# A nanobody against an actinomycete carrier domain

A tyrosine on the last helix of this target offers a binder a broad aromatic surface, close to an N-terminal stretch of prolines, leucines and acidic residues. The target is a carrier domain-containing protein from Actinomycetes, and the binder is a nanobody.

Target sequence: MPDTQPTPLDLEDLRRTIAEVFCVDPGEVTDETRFVEDLGGDSLLALEVIVALEKKYTVRFAESDVRALTTLPRTYDVLADKLGAHG

Starting nanobody: EVQLLESGGGLVQPGGSLRLSCAASGRTSSISIMAWFRQAPGKERELVSEISPFRKTKYADSVKGRFTISRDNSKNTLYLQMNSLKPEDTAVYYCNARTVTVGGRLDYWGQGTLVTVSS

Every structure and every effect on binding described here comes from computational prediction, with nothing measured. Numbering runs sequentially along each chain and follows no antibody scheme. Each mutant is built from, and compared with, the best design so far, the incumbent.

## CDR2 and the surface around Tyr76

The first mutant combines F54I and V100I. The binder's Phe54, in CDR2, lies against target Leu11, Asp31, Leu72, Pro73 and Tyr76. Val100, in CDR3, makes a backbone hydrogen bond to target Leu9 and touches Leu9, Leu83 and Ala85. The pair comes out behind in the prediction. No reliable pose emerges, perhaps because isoleucine cannot cover the surface that a flat ring does.

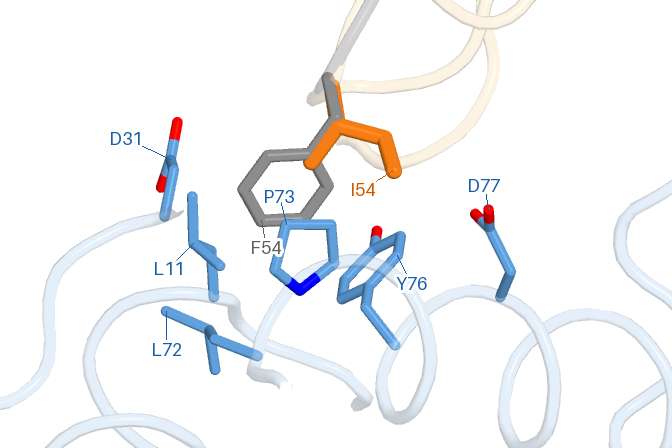
F54I overlaid on the incumbent's pose, with the old side chain gray, the new one orange, and target residues including Leu11, Pro73 and Tyr76 blue. Only one of the repeated predictions is pictured each time, with dashes for its possible hydrogen bonds; the description keeps to bonds found in a majority of the models.

Next, F54L replaces the same ring, while S32F enlarges a CDR1 serine that grazes target Tyr76 and Ala85. This is predicted to weaken binding. The placement is uncertain, but a new ring in CDR1 apparently does not make up for removing the one in CDR2.

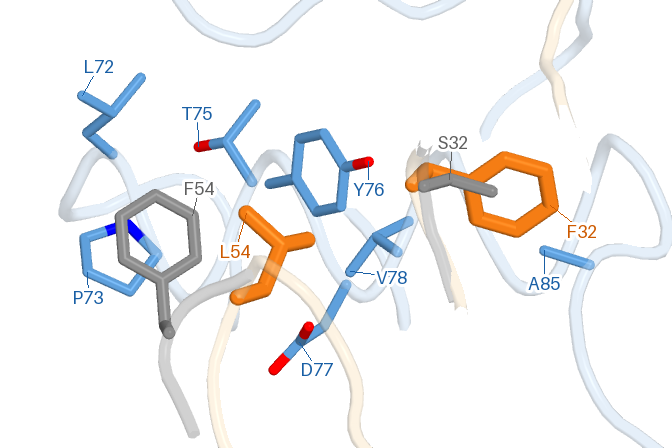
F54L and S32F on the incumbent's pose, near target Pro73, Tyr76 and Ala85.

P53V changes a CDR2 proline resting on target Tyr76, and T99V a CDR3 threonine with no steady contact. The mutant comes out ahead in the prediction and becomes the incumbent. Val53 stays on Tyr76, and Val99 brushes target Pro8. Elsewhere, binder Arg27 gains packing on target Pro8 and Asp10 and a salt bridge to Asp10, while binder Ile33 and Glu50 lose contacts with the target's Ala85 and His86. The loops may have settled toward the N-terminal stretch, though either substitution could be responsible.

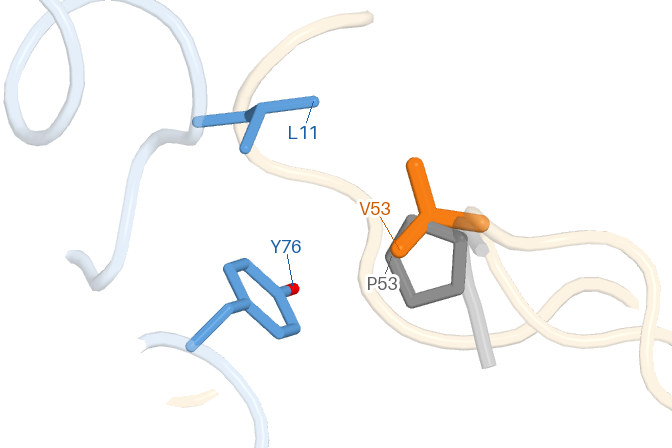
P53V beside target Leu11 and Tyr76.

## CDR1, the acidic patch and the neighbouring helix

S29D and S30R put charges into CDR1. Ser29 hydrogen-bonds to target Asp10, pairs backbones with Leu11 and touches Glu12, while Ser30 lies on target Pro8 and Asp10. By the score, the result is far inferior. It has no dependable pose, and repulsion between the new aspartate and the target's carboxylates is a plausible cause.

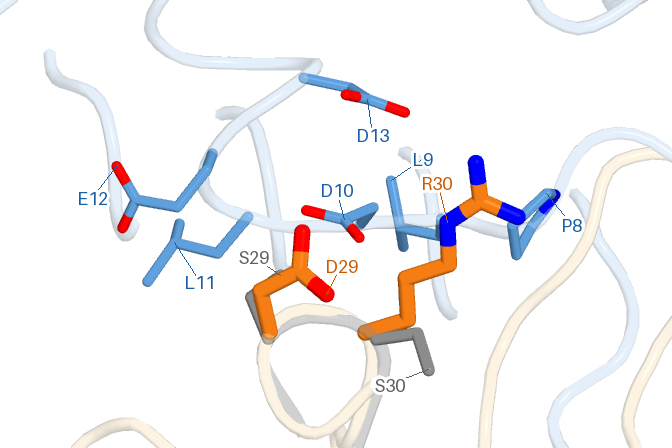
S29D and S30R on the incumbent's pose, along target residues Pro8 to Asp13.

S29R gives the same serine a positive charge, and R27K replaces the arginine that packs against target Pro8 and forms salt bridges with Asp10 and Asp13. The prediction puts this mutant behind. Arg29 takes over both salt bridges, but Lys27 holds nothing steadily and binder Ser30 leaves Asp10, although some contacts with the target's C-terminal tail return. The charge pairing seems merely to have moved, at the cost of the serine's hydrogen bonds.

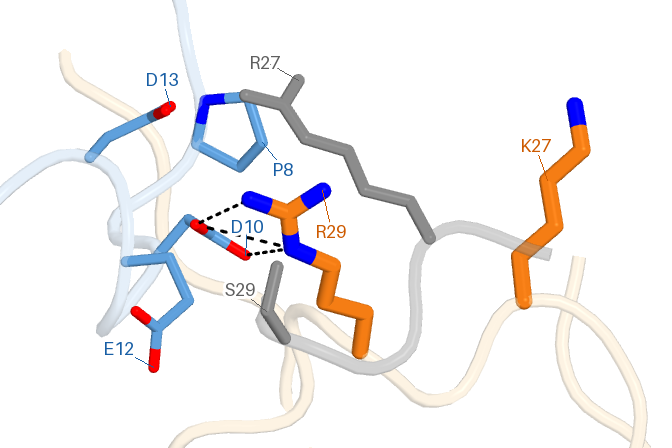
S29R and R27K with target Pro8, Asp10, Glu12 and Asp13.

F54T removes the ring from target Leu11, Asp31, Pro73 and Tyr76, and T101V alters a CDR3 threonine lying on target Pro6 and Pro8. Binding is predicted to weaken. Val101 keeps both prolines. Thr54 retains Pro73 and Tyr76 and hydrogen-bonds to target Asp77, but no longer reaches Leu11 or Asp31, and binder Arg27 lets go of Pro8 and Asp10. The new hydrogen bond is probably poor compensation for the lost packing.

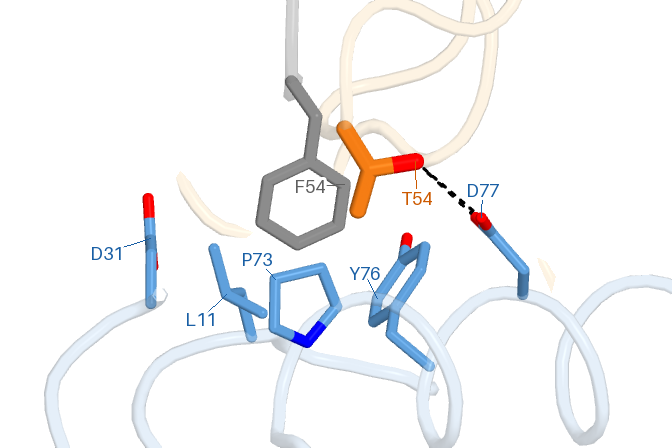
F54T among target Leu11, Asp31, Pro73, Tyr76 and Asp77.

R27Y, S29D, S32K and V53I come together. Arg27 and Ser29 hold the acidic patch around target Asp10, while Ser32 and Val53 both lean on target Tyr76. This mutant falls far behind in the prediction and cannot be placed with confidence. Removing a positive charge and adding a negative one opposite an acidic surface is the likeliest fault.

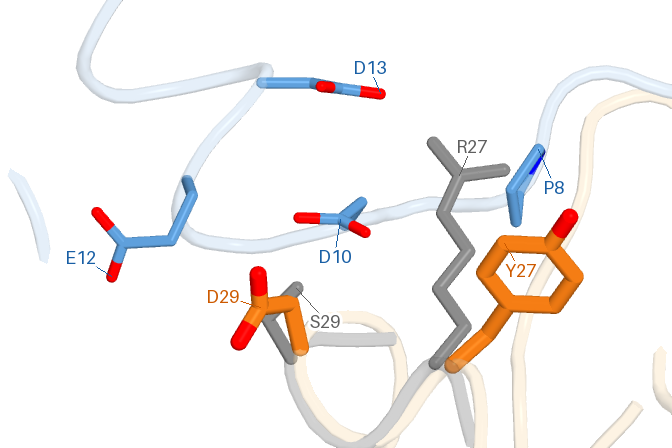
R27Y and S29D on the incumbent's pose, facing target Asp10, Glu12 and Asp13.

S29N and V53N put neutral amides in place of the serine bonded to target Asp10 and the valine on target Tyr76. They are predicted to weaken binding greatly, and the pose is unreliable. Asparagine may be too large where the two backbones meet, or too polar against the tyrosine ring.

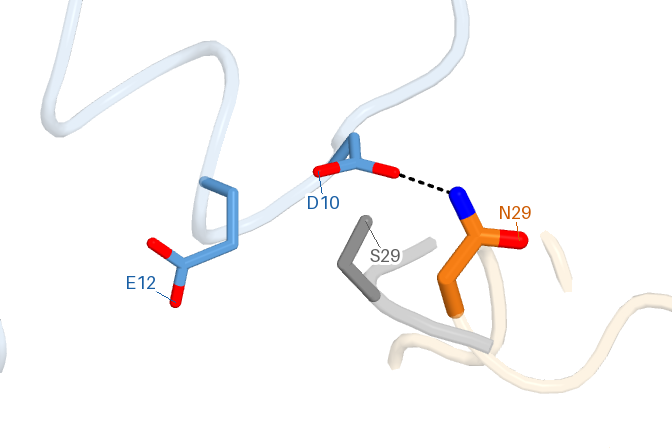
S29N next to target Asp10 and Glu12.

## CDR1 and the flanks of CDR3

S32D changes the serine on target Tyr76, and R98S shortens a CDR3 arginine that has no steady contact in the incumbent. The pair is far inferior by the score, with no settled pose. Both substitutions make the binder more negative, which may suit this acidic target badly.

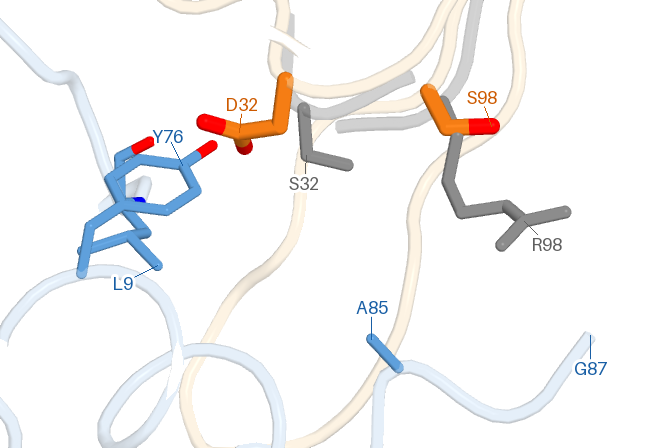
S32D and R98S on the incumbent's pose, with target Leu9, Tyr76, Ala85 and Gly87.

S30V, I31F, R98F and V99I add hydrophobic bulk. Of the old residues, only Ser30 is well engaged, on target Pro8 and Asp10. Ile31 grazes target Tyr76, Val99 grazes Pro8, and Arg98 has no regular partner. The mutant comes out far behind in the prediction. Without a trustworthy pose the contacts cannot say why, though crowding within the loops is possible.

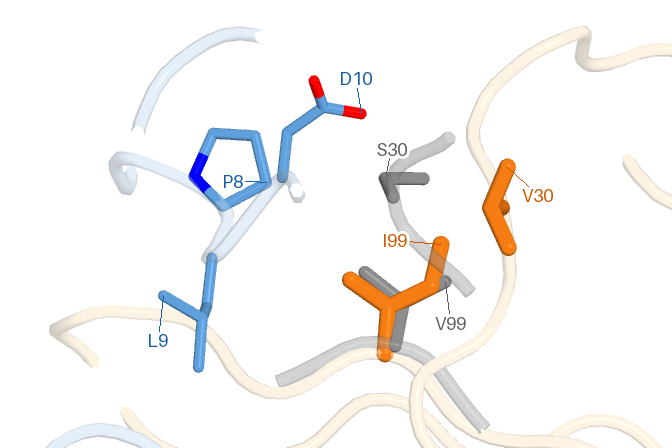
S30V and V99I near target Pro8, Leu9 and Asp10.

I31G removes the side chain that grazes target Tyr76, and F54I takes the ring off the surface formed by Leu11, Asp31, Pro73 and Tyr76. Predicted binding is much weaker, and no clear docking results. Glycine may loosen CDR1 just as CDR2 loses its broadest contact.

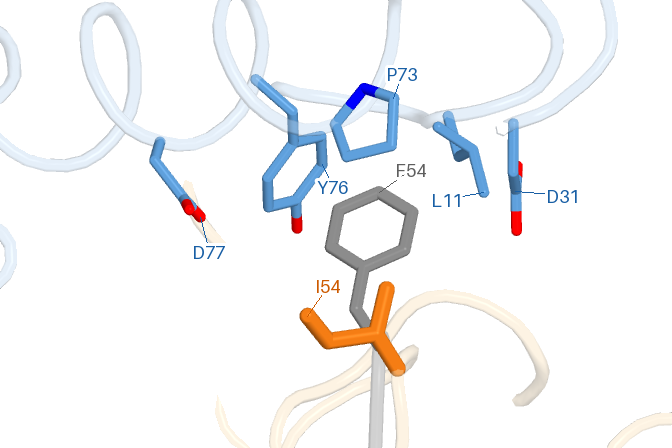
F54I on the incumbent's pose, against target Leu11, Asp31, Pro73 and Tyr76.

Another mutant carries S30A, S32K, T101S and R105N. On the target, the two serines touch Pro8, Asp10 and Tyr76, the threonine touches Pro6 and Pro8, and the arginine touches His86. The prediction leaves it far behind, with its position unresolved. Losing the threonine's methyl group could cost packing against the prolines, but the four effects cannot be separated.

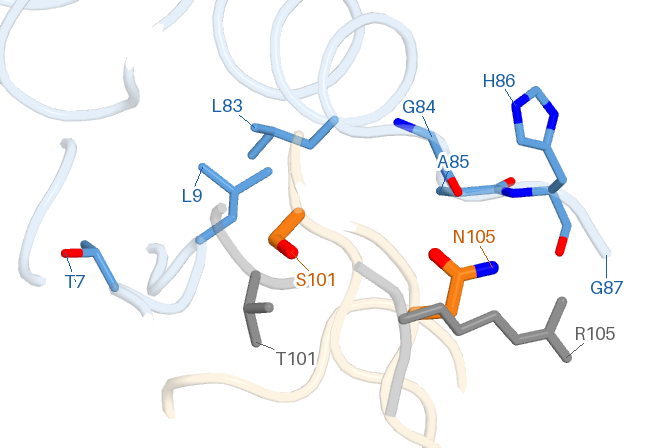
T101S and R105N on the incumbent's pose, with target Thr7, Leu9 and Leu83 to Gly87.

R27Y and R98Y turn two arginines into tyrosines, the first paired with target Asp10 and Asp13, the second without a steady partner. The score rates this far inferior, and the model finds no convincing pose. Tyrosine cannot form Arg27's salt bridges, which is the simplest explanation, although Arg98 might contribute through overall charge or loop shape.

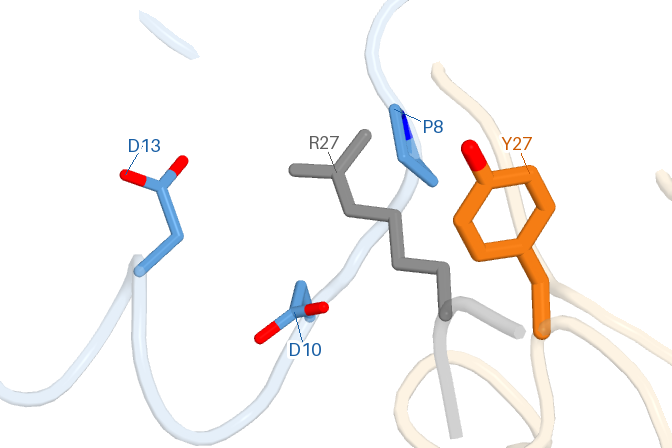
R27Y beside target Pro8, Asp10 and Asp13.

## CDR3 along the N-terminal stretch

V100L lengthens the valine that pairs backbones with target Leu9 and touches Leu83, and T101V swaps a hydroxyl for a methyl beside target Pro6 and Pro8. Together they are predicted to strengthen binding greatly, and both pass into the incumbent. Leu100 keeps the backbone bond and packs against target Leu9 and Ala80. Val101 adds target Thr7 to the prolines, while binder Ser32 eases away from Tyr76.

Leucine probably fills the hydrophobic space between the N-terminal stretch and the last helix more completely. Neither substitution appears alone, however, so the credit belongs to the pair.

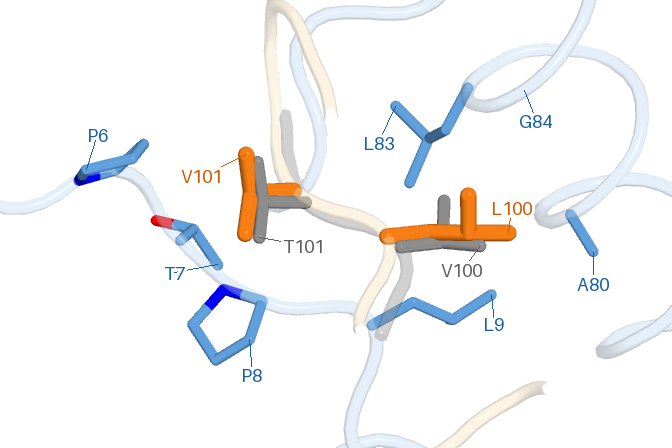
V100L and T101V with target Pro6 to Leu9, Ala80 and Leu83.

## The last helix and the rim

F54S strips away the ring, now on target Leu11, Pro73 and Tyr76, and G104E puts a carboxylate on a CDR3 glycine that skims target Leu83. This comes out far behind in the prediction, with no reliable placement. Serine presumably leaves the hydrophobic patch uncovered, and glutamate may sit badly beside a leucine.

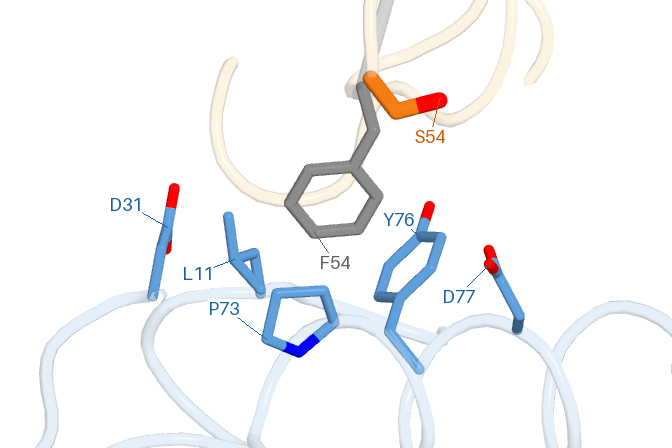
F54S on the incumbent's pose, near target Leu11, Pro73 and Tyr76.

F54M offers that patch a flexible hydrophobic chain, while S32L enlarges the serine at the edge of target Tyr76. A large weakening of binding is predicted. The pose is uncertain, but the result fits the idea that position 54 needs the shape of a ring as well as hydrophobicity.

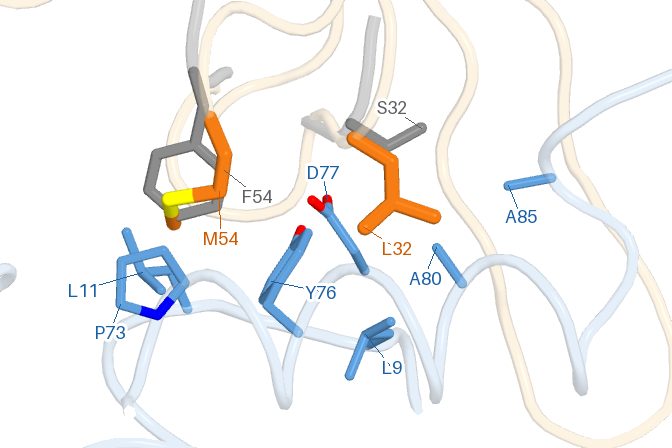
F54M and S32L among target Leu9, Leu11, Pro73, Tyr76 and Ala80.

S30A, S32Q, R55G and R105K span all three loops. Ser30 rests on target Asp10 and Ser32 skims Tyr76, while neither Arg55 in CDR2 nor Arg105 in CDR3 has a steady contact. The mutant is superior by the score and becomes the incumbent. Ala30 stays on Asp10, Gln32 packs against Tyr76, Lys105 just reaches target Gly84, and Gly55 makes no steady contact. Fuller coverage of the tyrosine by a long, neutral side chain is a plausible reason, though glycine could also relax the loop beside Phe54.

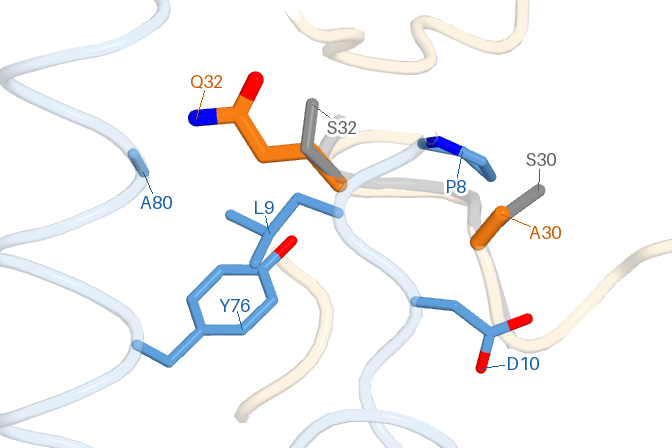
S30A and S32Q with target Pro8, Asp10, Tyr76 and Ala80.

## The whole interface

That mutant is the best design overall, carrying S30A, S32Q, P53V, R55G, T99V, V100L, T101V and R105K. It comes out far ahead of the starting nanobody in the prediction, and its interface is modelled with confidence.

Final nanobody: EVQLLESGGGLVQPGGSLRLSCAASGRTSAIQIMAWFRQAPGKERELVSEISVFGKTKYADSVKGRFTISRDNSKNTLYLQMNSLKPEDTAVYYCNARVLVVGGKLDYWGQGTLVTVSS

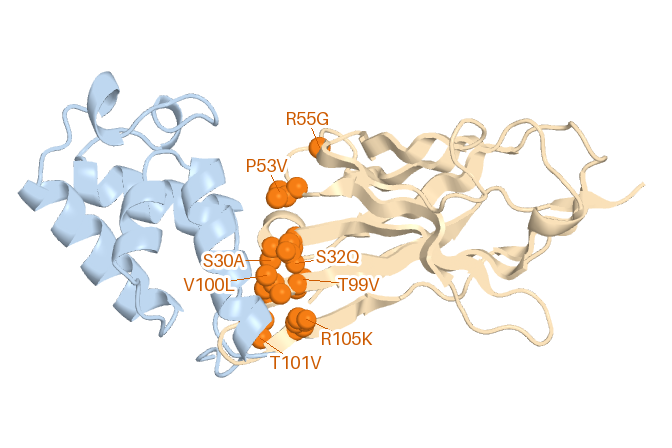
The final complex, with the target pale blue, the binder pale orange and the side chains that differ from the start as orange spheres.

The predictions favor a binder that follows the target's N-terminal backbone, with hydrogen bonds from binder Val102, Leu100 and Ser29 to target Thr7, Leu9 and Leu11, respectively. In CDR3 they favor aliphatic side chains: leucine at 100 against target Leu9, Ala80 and Leu83, valine at 101 along the prolines, and the unchanged Val102 against target Tyr57.

At the acidic patch, the preferred arrangement is arginine at 27, paired with target Asp10 and Asp13, and small residues at 29 and 30. Around target Tyr76, it is phenylalanine at 54, supported by valine at 53 and glutamine at 32. Every mutant that replaces Phe54, Arg27 or Ser29 falls behind, although each carries other substitutions too, so these preferences remain inferences. On that evidence, the predictions favor keeping those three residues and avoiding acidic side chains in CDR1, bulk at positions 29 and 30, and any non-aromatic replacement for the ring at 54.